The target is quinol monooxygenase from Halobacteria.

Target sequence: MWPELSKIVLHASFPIDPDRRDEALELVDDLVEQSQAEDGMIEYRATTDVQDSNVIRFFEQYEDAEAFESHTETAHFQEFEAALPDLLAGEPEVIRFDIDSATELEL

Starting binder sequence: QPSIALTIMVIIASVEYRLRKNNGDKEDLKELREILNNAEELLARWFIENGGADNPRTKRIYERYSSLLKAAKEKLKKKMQ

Predicted complex (target, then binder):
């Protein structure tokens, strides 16, 4: 039985309307910048998909569930939340991972 | 069970996207209505399990997402008319 105090990782994908892509990227750029300043934020990164540049992918890592919950109450999260339905060109996907550890491999 | 906020956000975004793409498929509209009703039940259960009205954070989150779900249901209702 694994402990409930594991770090949280999220992978999310948001297919964006090509006609609204520049608007979406500006909003996401602001979201990333402000999210990286939050307490308990380990990693907050957004990228585009190599095989479809209209898909925005988020990689997020939080110290714990409290940090993630606090993120969802921020103005920048709620601003993105409010805009998202009108920006979409496909169904979003979000997967949460509760992890025990993360190790950067030495090369 | 993860963040209720993220769960409801994804549900609403998905439902509203499918509403925009709906071309008169009544079965799809009924499915979307059921999804929103289930999201309301999920939010209500979360509220009770997280301290209800006695927890200011829980109350604030509930009020926000209850309002957003109601707005989504209004859009669906208009589409079904």
């Amino acid at each position: 039985m694994w402990p409930e105090l594991s770090k949280i990782v999220l992978h999310a994908s948001f297919p964006i309307d090509p006609d609204r892509r520049d608007e979406a990227l500006e909003l996401v750029d602001d979201l990333v910048e402000q999210s990286q300043a939050e307490d308990g934020m380990i990693e907050y990164r957004a990228t585009t998909d190599v095989q479809d540049s209209n898909v925005i992918r988020f990689f997020e890592q939080y110290e714990d569930a409290e940090a993630f919950e606090s993120h969802t109450e921020t103005a920048h999260f709620q601003e993105f939340e409010a805009a998202l339905p009108d920006l979409l060109a496909g169904e979003p996907e979000v997967i949460r991972f509760d992890i025990d550890s993360a190790t950067e491999l030495e090369l | 069970q993860p963040s209720i906020a993220l769960t409801i956000m994804v549900i609403i975004a998905s439902v509203e996207y499918r509403l925009r793409k709906n071309n008169g498929d009544k079965e799809d509209l009924k499915e979307l209505r059921e999804i929103l009703n289930n999201a309301e039940e999920l939010l209500a259960r979360w509220f009770i399990e997280n301290g209800g009205a006695d927890n200011p954070r829980t109350k604030r989150i509930y009020e926000r997402y209850s309002s957003l779900l109601k707005a989504a249901k209004e859009k669906l209702k208009k589409k079904m008319q």

Every structure and outcome described here is a model's prediction rather than a laboratory measurement.

## Step 1: S3I and R64Y

Introduce S3I and R64Y into the starting binder and what you get is a decline in predicted binding. In the binder's N-terminal loop, I3 keeps the contact with target F68 and adds R96. On helix 3, Y64 still lies against target Q78 but replaces a salt bridge to E81 with a hydrogen bond. The lost charge pairing is the likelier cost, though neither mutation is tested alone.

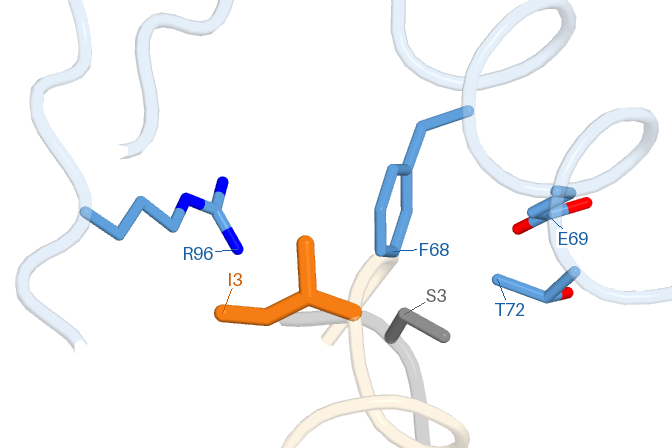
S3I beside target F68 and R96, with the old side chain gray, the new one orange and target residues blue. Here and below, any dashes link polar atoms that lie close in one sampled model; the text follows the consensus of the predictions, so the two can differ.

## Step 2: R60Y and R64D

R60Y with R64D pushes predicted binding sharply downward. These helix 3 arginines form salt bridges to target E73 and E81, respectively, and the mutant cannot be placed reliably. Removing positive charge while adding a carboxylate probably suits this acidic surface poorly.

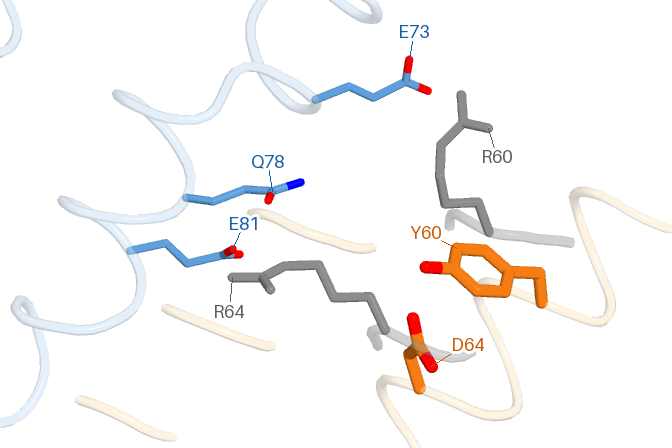
R60Y and R64D with target E73, Q78 and E81.

## Step 3: S14V and R64Q

For S14V with R64Q, the computed change in binding is a decrease. On helix 1, V14 touches target E91 as well as serine's partner, P92. Q64 hydrogen-bonds to target Q78 but gives up the E81 salt bridge, again suggesting that a neutral polar group cannot stand in for arginine.

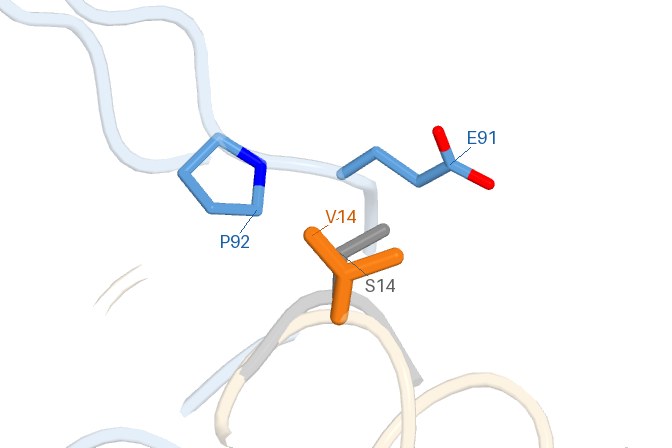
S14V next to target E91 and P92.

## Step 4: R57I and R60K

Introduce R57I and R60K and the result is a steep decline in modelled binding. On helix 3, R57 pairs with target E66 and E73 and hydrogen-bonds to S70, none of which an isoleucine side chain can do. K60 retains the charge that R60 offers target E73, so R57I is the stronger suspect, but there is no dependable mutant complex to inspect.

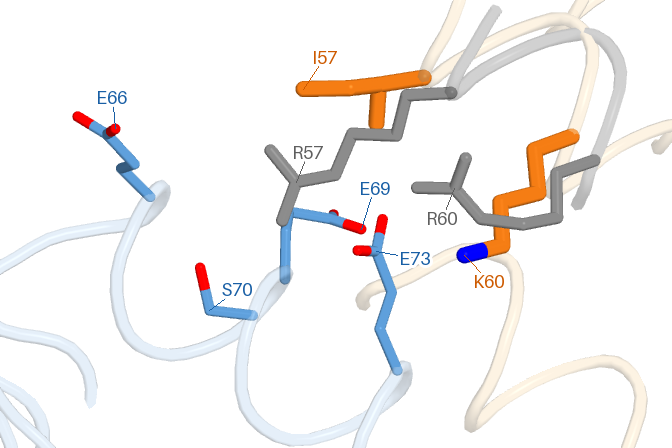
R57I and R60K among target E66, E69, S70 and E73.

## Step 5: S3V and I61L

S3V with I61L leaves predicted binding basically where it is. V3 adds target R96 to the F68 contact, and L61 on helix 3 rests against target E73 as isoleucine does. Tolerance of a branched hydrophobic residue at position 3 hints that R64Y causes the decline in step 1.

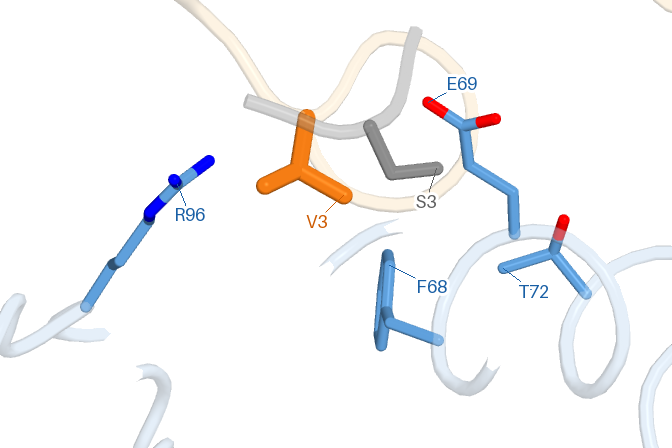
S3V near target F68, E69, T72 and R96.

## Step 6: P2I and R64A

The expected change in binding for P2I with R64A is a large decrease. Loop residue P2 only grazes target R96, whereas R64 engages Q78 and E81. The mutant's placement is uncertain, but losing both the reach and the charge of arginine is a plausible cause.

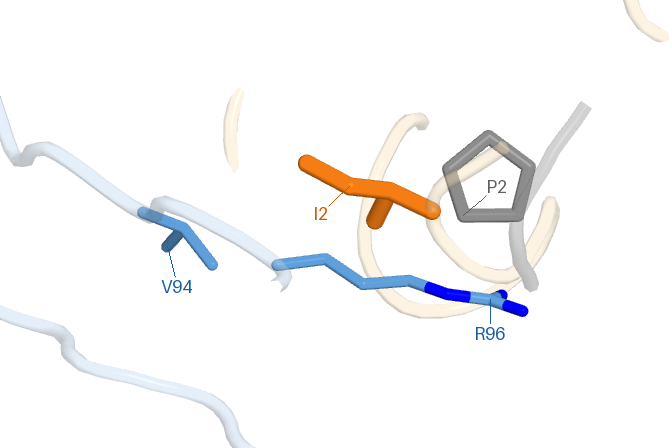
P2I alongside target V94 and R96.

## Step 7: Y17N

Introduce Y17N and there is no real shift in predicted binding. On helix 1, Y17 lies along the target loop from L88 to E91 and hydrogen-bonds to the A89 backbone. The smaller N17 bonds to the backbone of target L88, while binder K21 takes over at A89. These bonds may offset the lost ring contacts and the lost salt bridge between binder R18 and target E91.

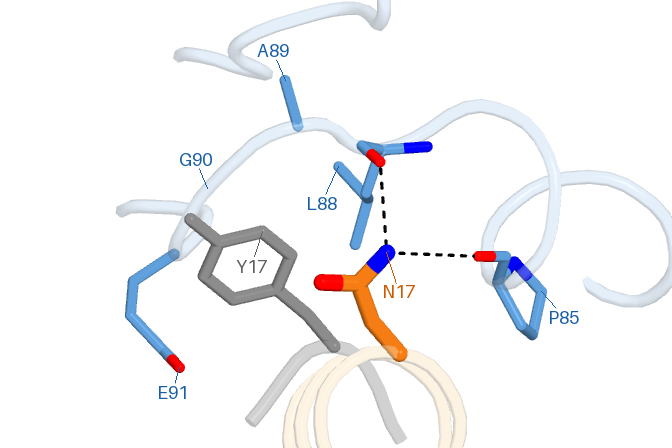
Y17N against target L88, A89, G90 and E91.

## Step 8: Q1S and L68M

Q1S with L68M pushes modelled binding upward, and this variant replaces the starting binder as the current lead. Q1 has no stable partner, but S1 makes a backbone hydrogen bond with target R96. On helix 3, the longer, flexible M68 settles against target E81, which leucine hardly reaches. Either mutation could account for the gain.

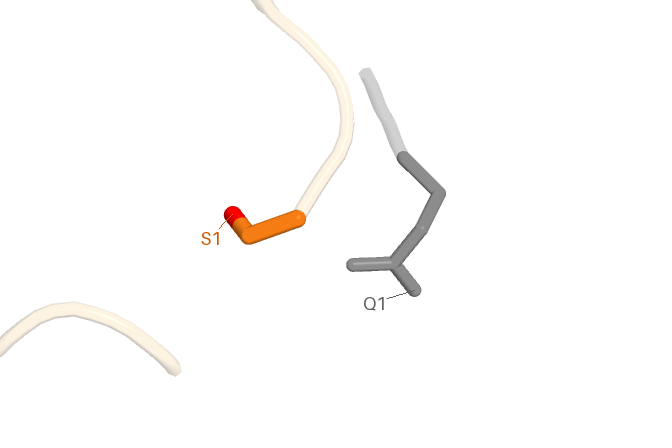
Q1S, with the old binder superimposed on the new pose and no target residue near enough to draw.

## Step 9: M9F

For M9F, the predicted change in binding is an increase, and the mutation joins the current lead. From helix 1, methionine contacts target F14, F77 and E81, while phenylalanine contacts F80, E81 and L84. A broad, rigid ring probably fills this largely hydrophobic, aromatic site better than a flexible chain.

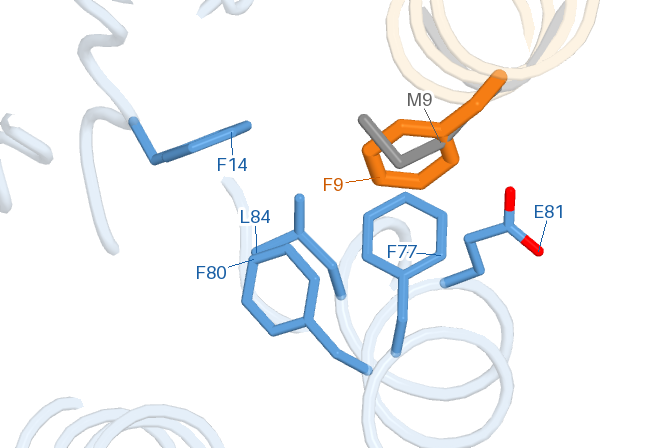
M9F amid target F14, F77, F80, E81 and L84.

## Step 10: Y65E

Introduce Y65E and what follows is a decline in computed binding. On helix 3, Y65 leans on target E81 and hydrogen-bonds to it. Glutamate instead sets a negative charge beside that carboxylate, presumably turning attraction into repulsion.

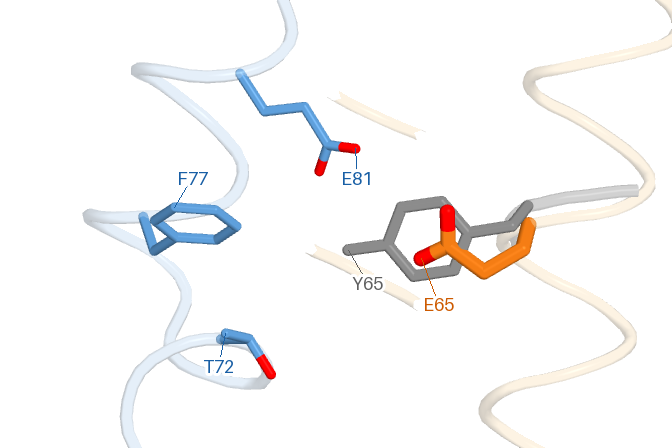
Y65E near target T72, F77 and E81.

## Step 11: F9L

F9L drives predicted binding far downward. Leucine still touches target E81 and L84 but loses F80. Hydrophobicity alone appears insufficient here, and the size and flat face of the ring seem to matter.

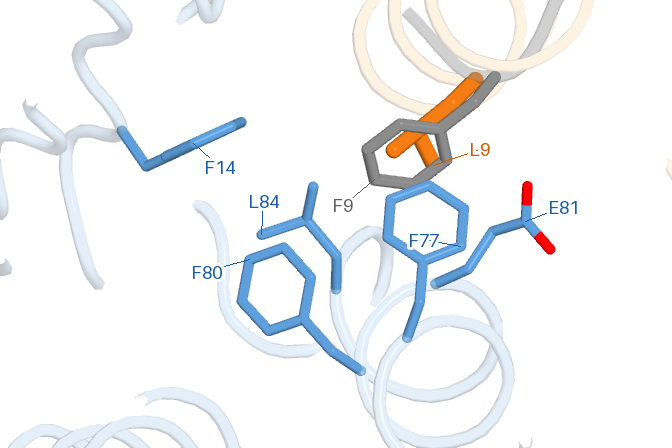
F9L with target F14, F77, F80, E81 and L84.

## Step 12: S3N and F9P

Introduce S3N and F9P and you get a large decline in expected binding. N3 preserves the contact with target F68, but P9 loses F80 and L84, keeping only E81. Proline also lacks the backbone NH that a helix uses for hydrogen bonding, making F9P the more probable cause.

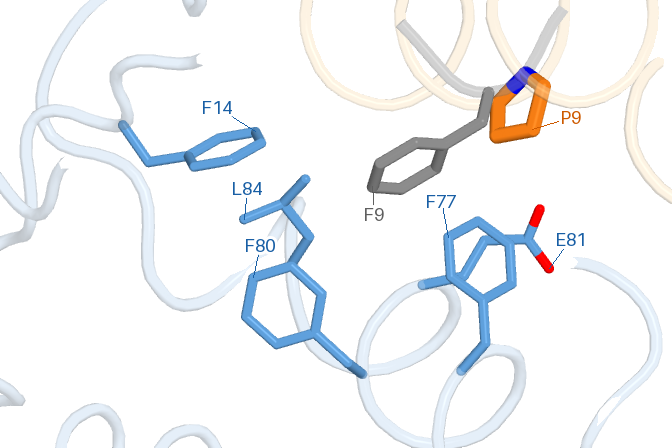
F9P facing target F77, F80, E81 and L84.

## Step 13: A5N and F9N

Together, A5N and F9N send modelled binding steeply downward. In the current lead, A5 on helix 1 sits against target T72 and F9 against F80, E81 and L84; the mutant has no trustworthy arrangement. A polar amide probably suits the site of F9 badly, although A5N may contribute.

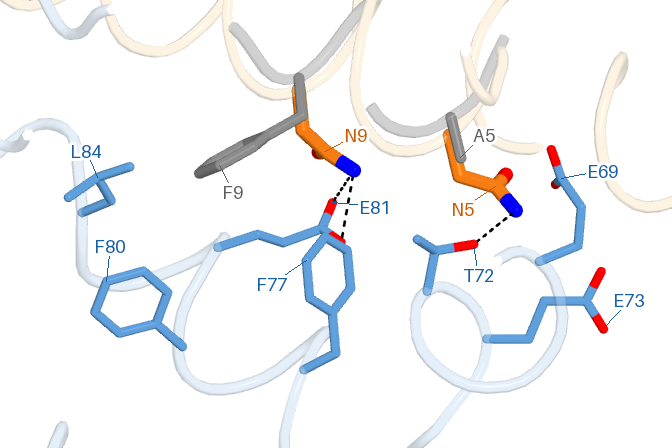
A5N and F9N with target T72, F77, F80 and L84.

## Step 14: I12N and E16Q

The computed change in binding for I12N with E16Q is an increase, and both helix 1 mutations enter the current lead. N12 just brushes target P85, where isoleucine has no lasting contact. Q16 stays against target P85 while removing a negative charge near D86. Binder F9 also gains target F14 and F77, though binder R60 loses its salt bridge to E73. Relief of repulsion is a reasonable explanation, but the mutations are not tested separately.

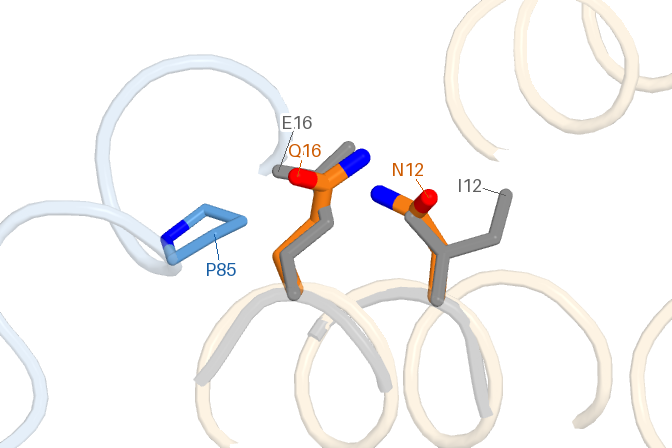
I12N and E16Q beside target P85.

## Step 15: Y17F and S67A

Introduce Y17F and S67A and predicted binding shows no appreciable shift. F17 keeps the ring against target L88, A89 and G90 but loses the hydrogen bond to the A89 backbone. Position 67, on helix 3, makes no consistent target contact as either serine or alanine.

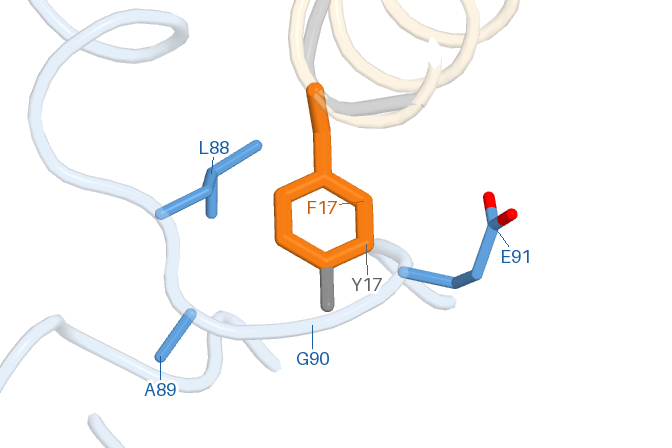
Y17F along target L88, A89, G90 and E91.

## Step 16: R20T and Y65D

R20T with Y65D pushes expected binding strongly downward. From helix 1, R20 hydrogen-bonds to the target backbone at P85 and L88, bonds that the short threonine loses. D65 trades tyrosine's hydrogen bond to target E81 for a nearby like charge, echoing step 10. Both mutations may be costly.

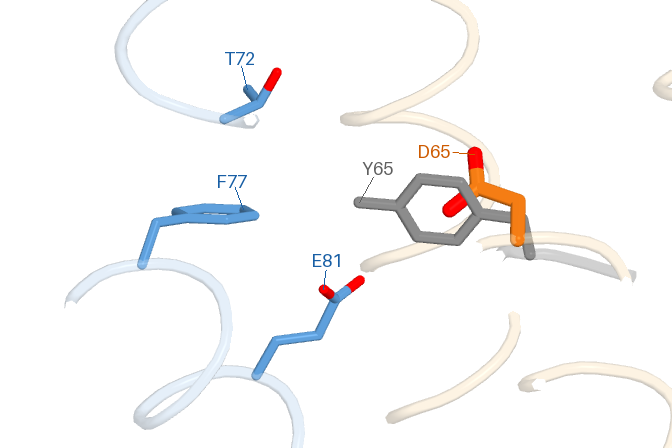
Y65D near target T72, F77 and E81.

## Step 17: Y17F

For Y17F alone, the modelled change in binding is essentially none. The ring again covers target L88, A89 and G90 without the hydrogen bond, and binder R18 gains a salt bridge to target E91. As in step 15, the hydroxyl appears dispensable.

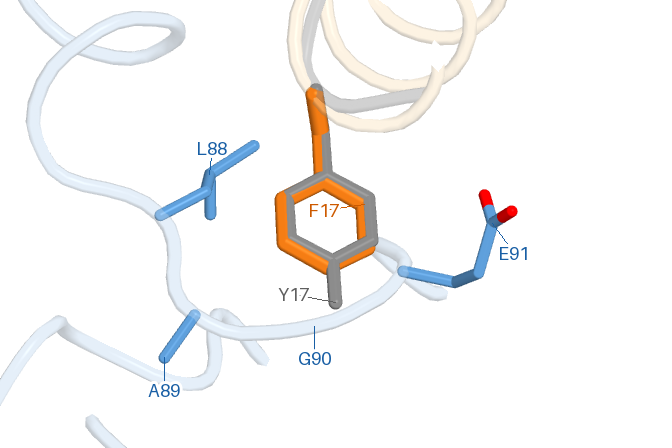
Y17F beside the target loop from L88 to E91.

## Step 18: E34K

Introduce E34K and what you get is no clear shift in predicted binding. Neither side chain at this helix 2 position engages the target steadily, which probably explains why the charge reversal is tolerated.

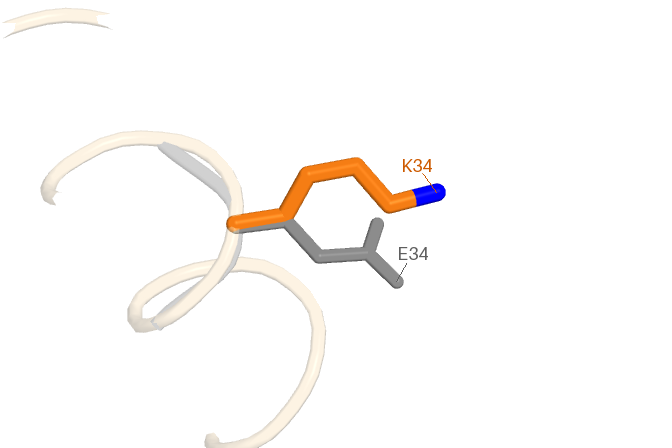
E34K, with no target residue close enough to show.

## The final design

The best design is the lead from step 14, which carries Q1S, M9F, I12N, E16Q and L68M and is predicted to bind far better than the starting binder.

Final sequence: SPSIALTIFVINASVQYRLRKNNGDKEDLKELREILNNAEELLARWFIENGGADNPRTKRIYERYSSMLKAAKEKLKKKMQ

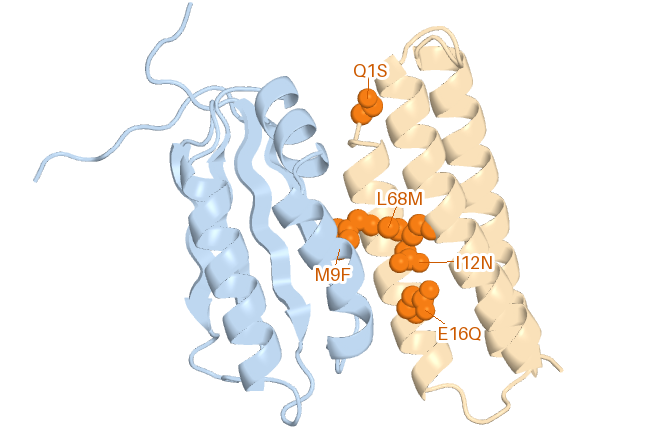
The final complex, with the target pale blue, the binder pale orange and side chains that differ from the start as orange spheres.

## What the target wants

On binder helix 1, the predictions favor phenylalanine at position 9, set among target F14, F77, F80, E81 and L84. Binder L6 and V10, neither of them varied, extend this hydrophobic contact to target L10, F68 and V94. Further along, the favored design has neutral Q16 near target D86 and a long hydrogen-bond donor, R20, reaching the target backbone. Position 17 is more permissive, accepting tyrosine, phenylalanine or asparagine.

On binder helix 3, the predictions favor side chains that complement the target's glutamates: R57 for E66 and E73, and R64, Y65 and perhaps M68 around E81. The evidence for positions 16, 20, 57, 64 and 68 comes only from paired mutations. The predictions argue against smaller or polar residues at position 9, against removing the arginines at 20, 57 and 64, and against placing a carboxylate beside target E81.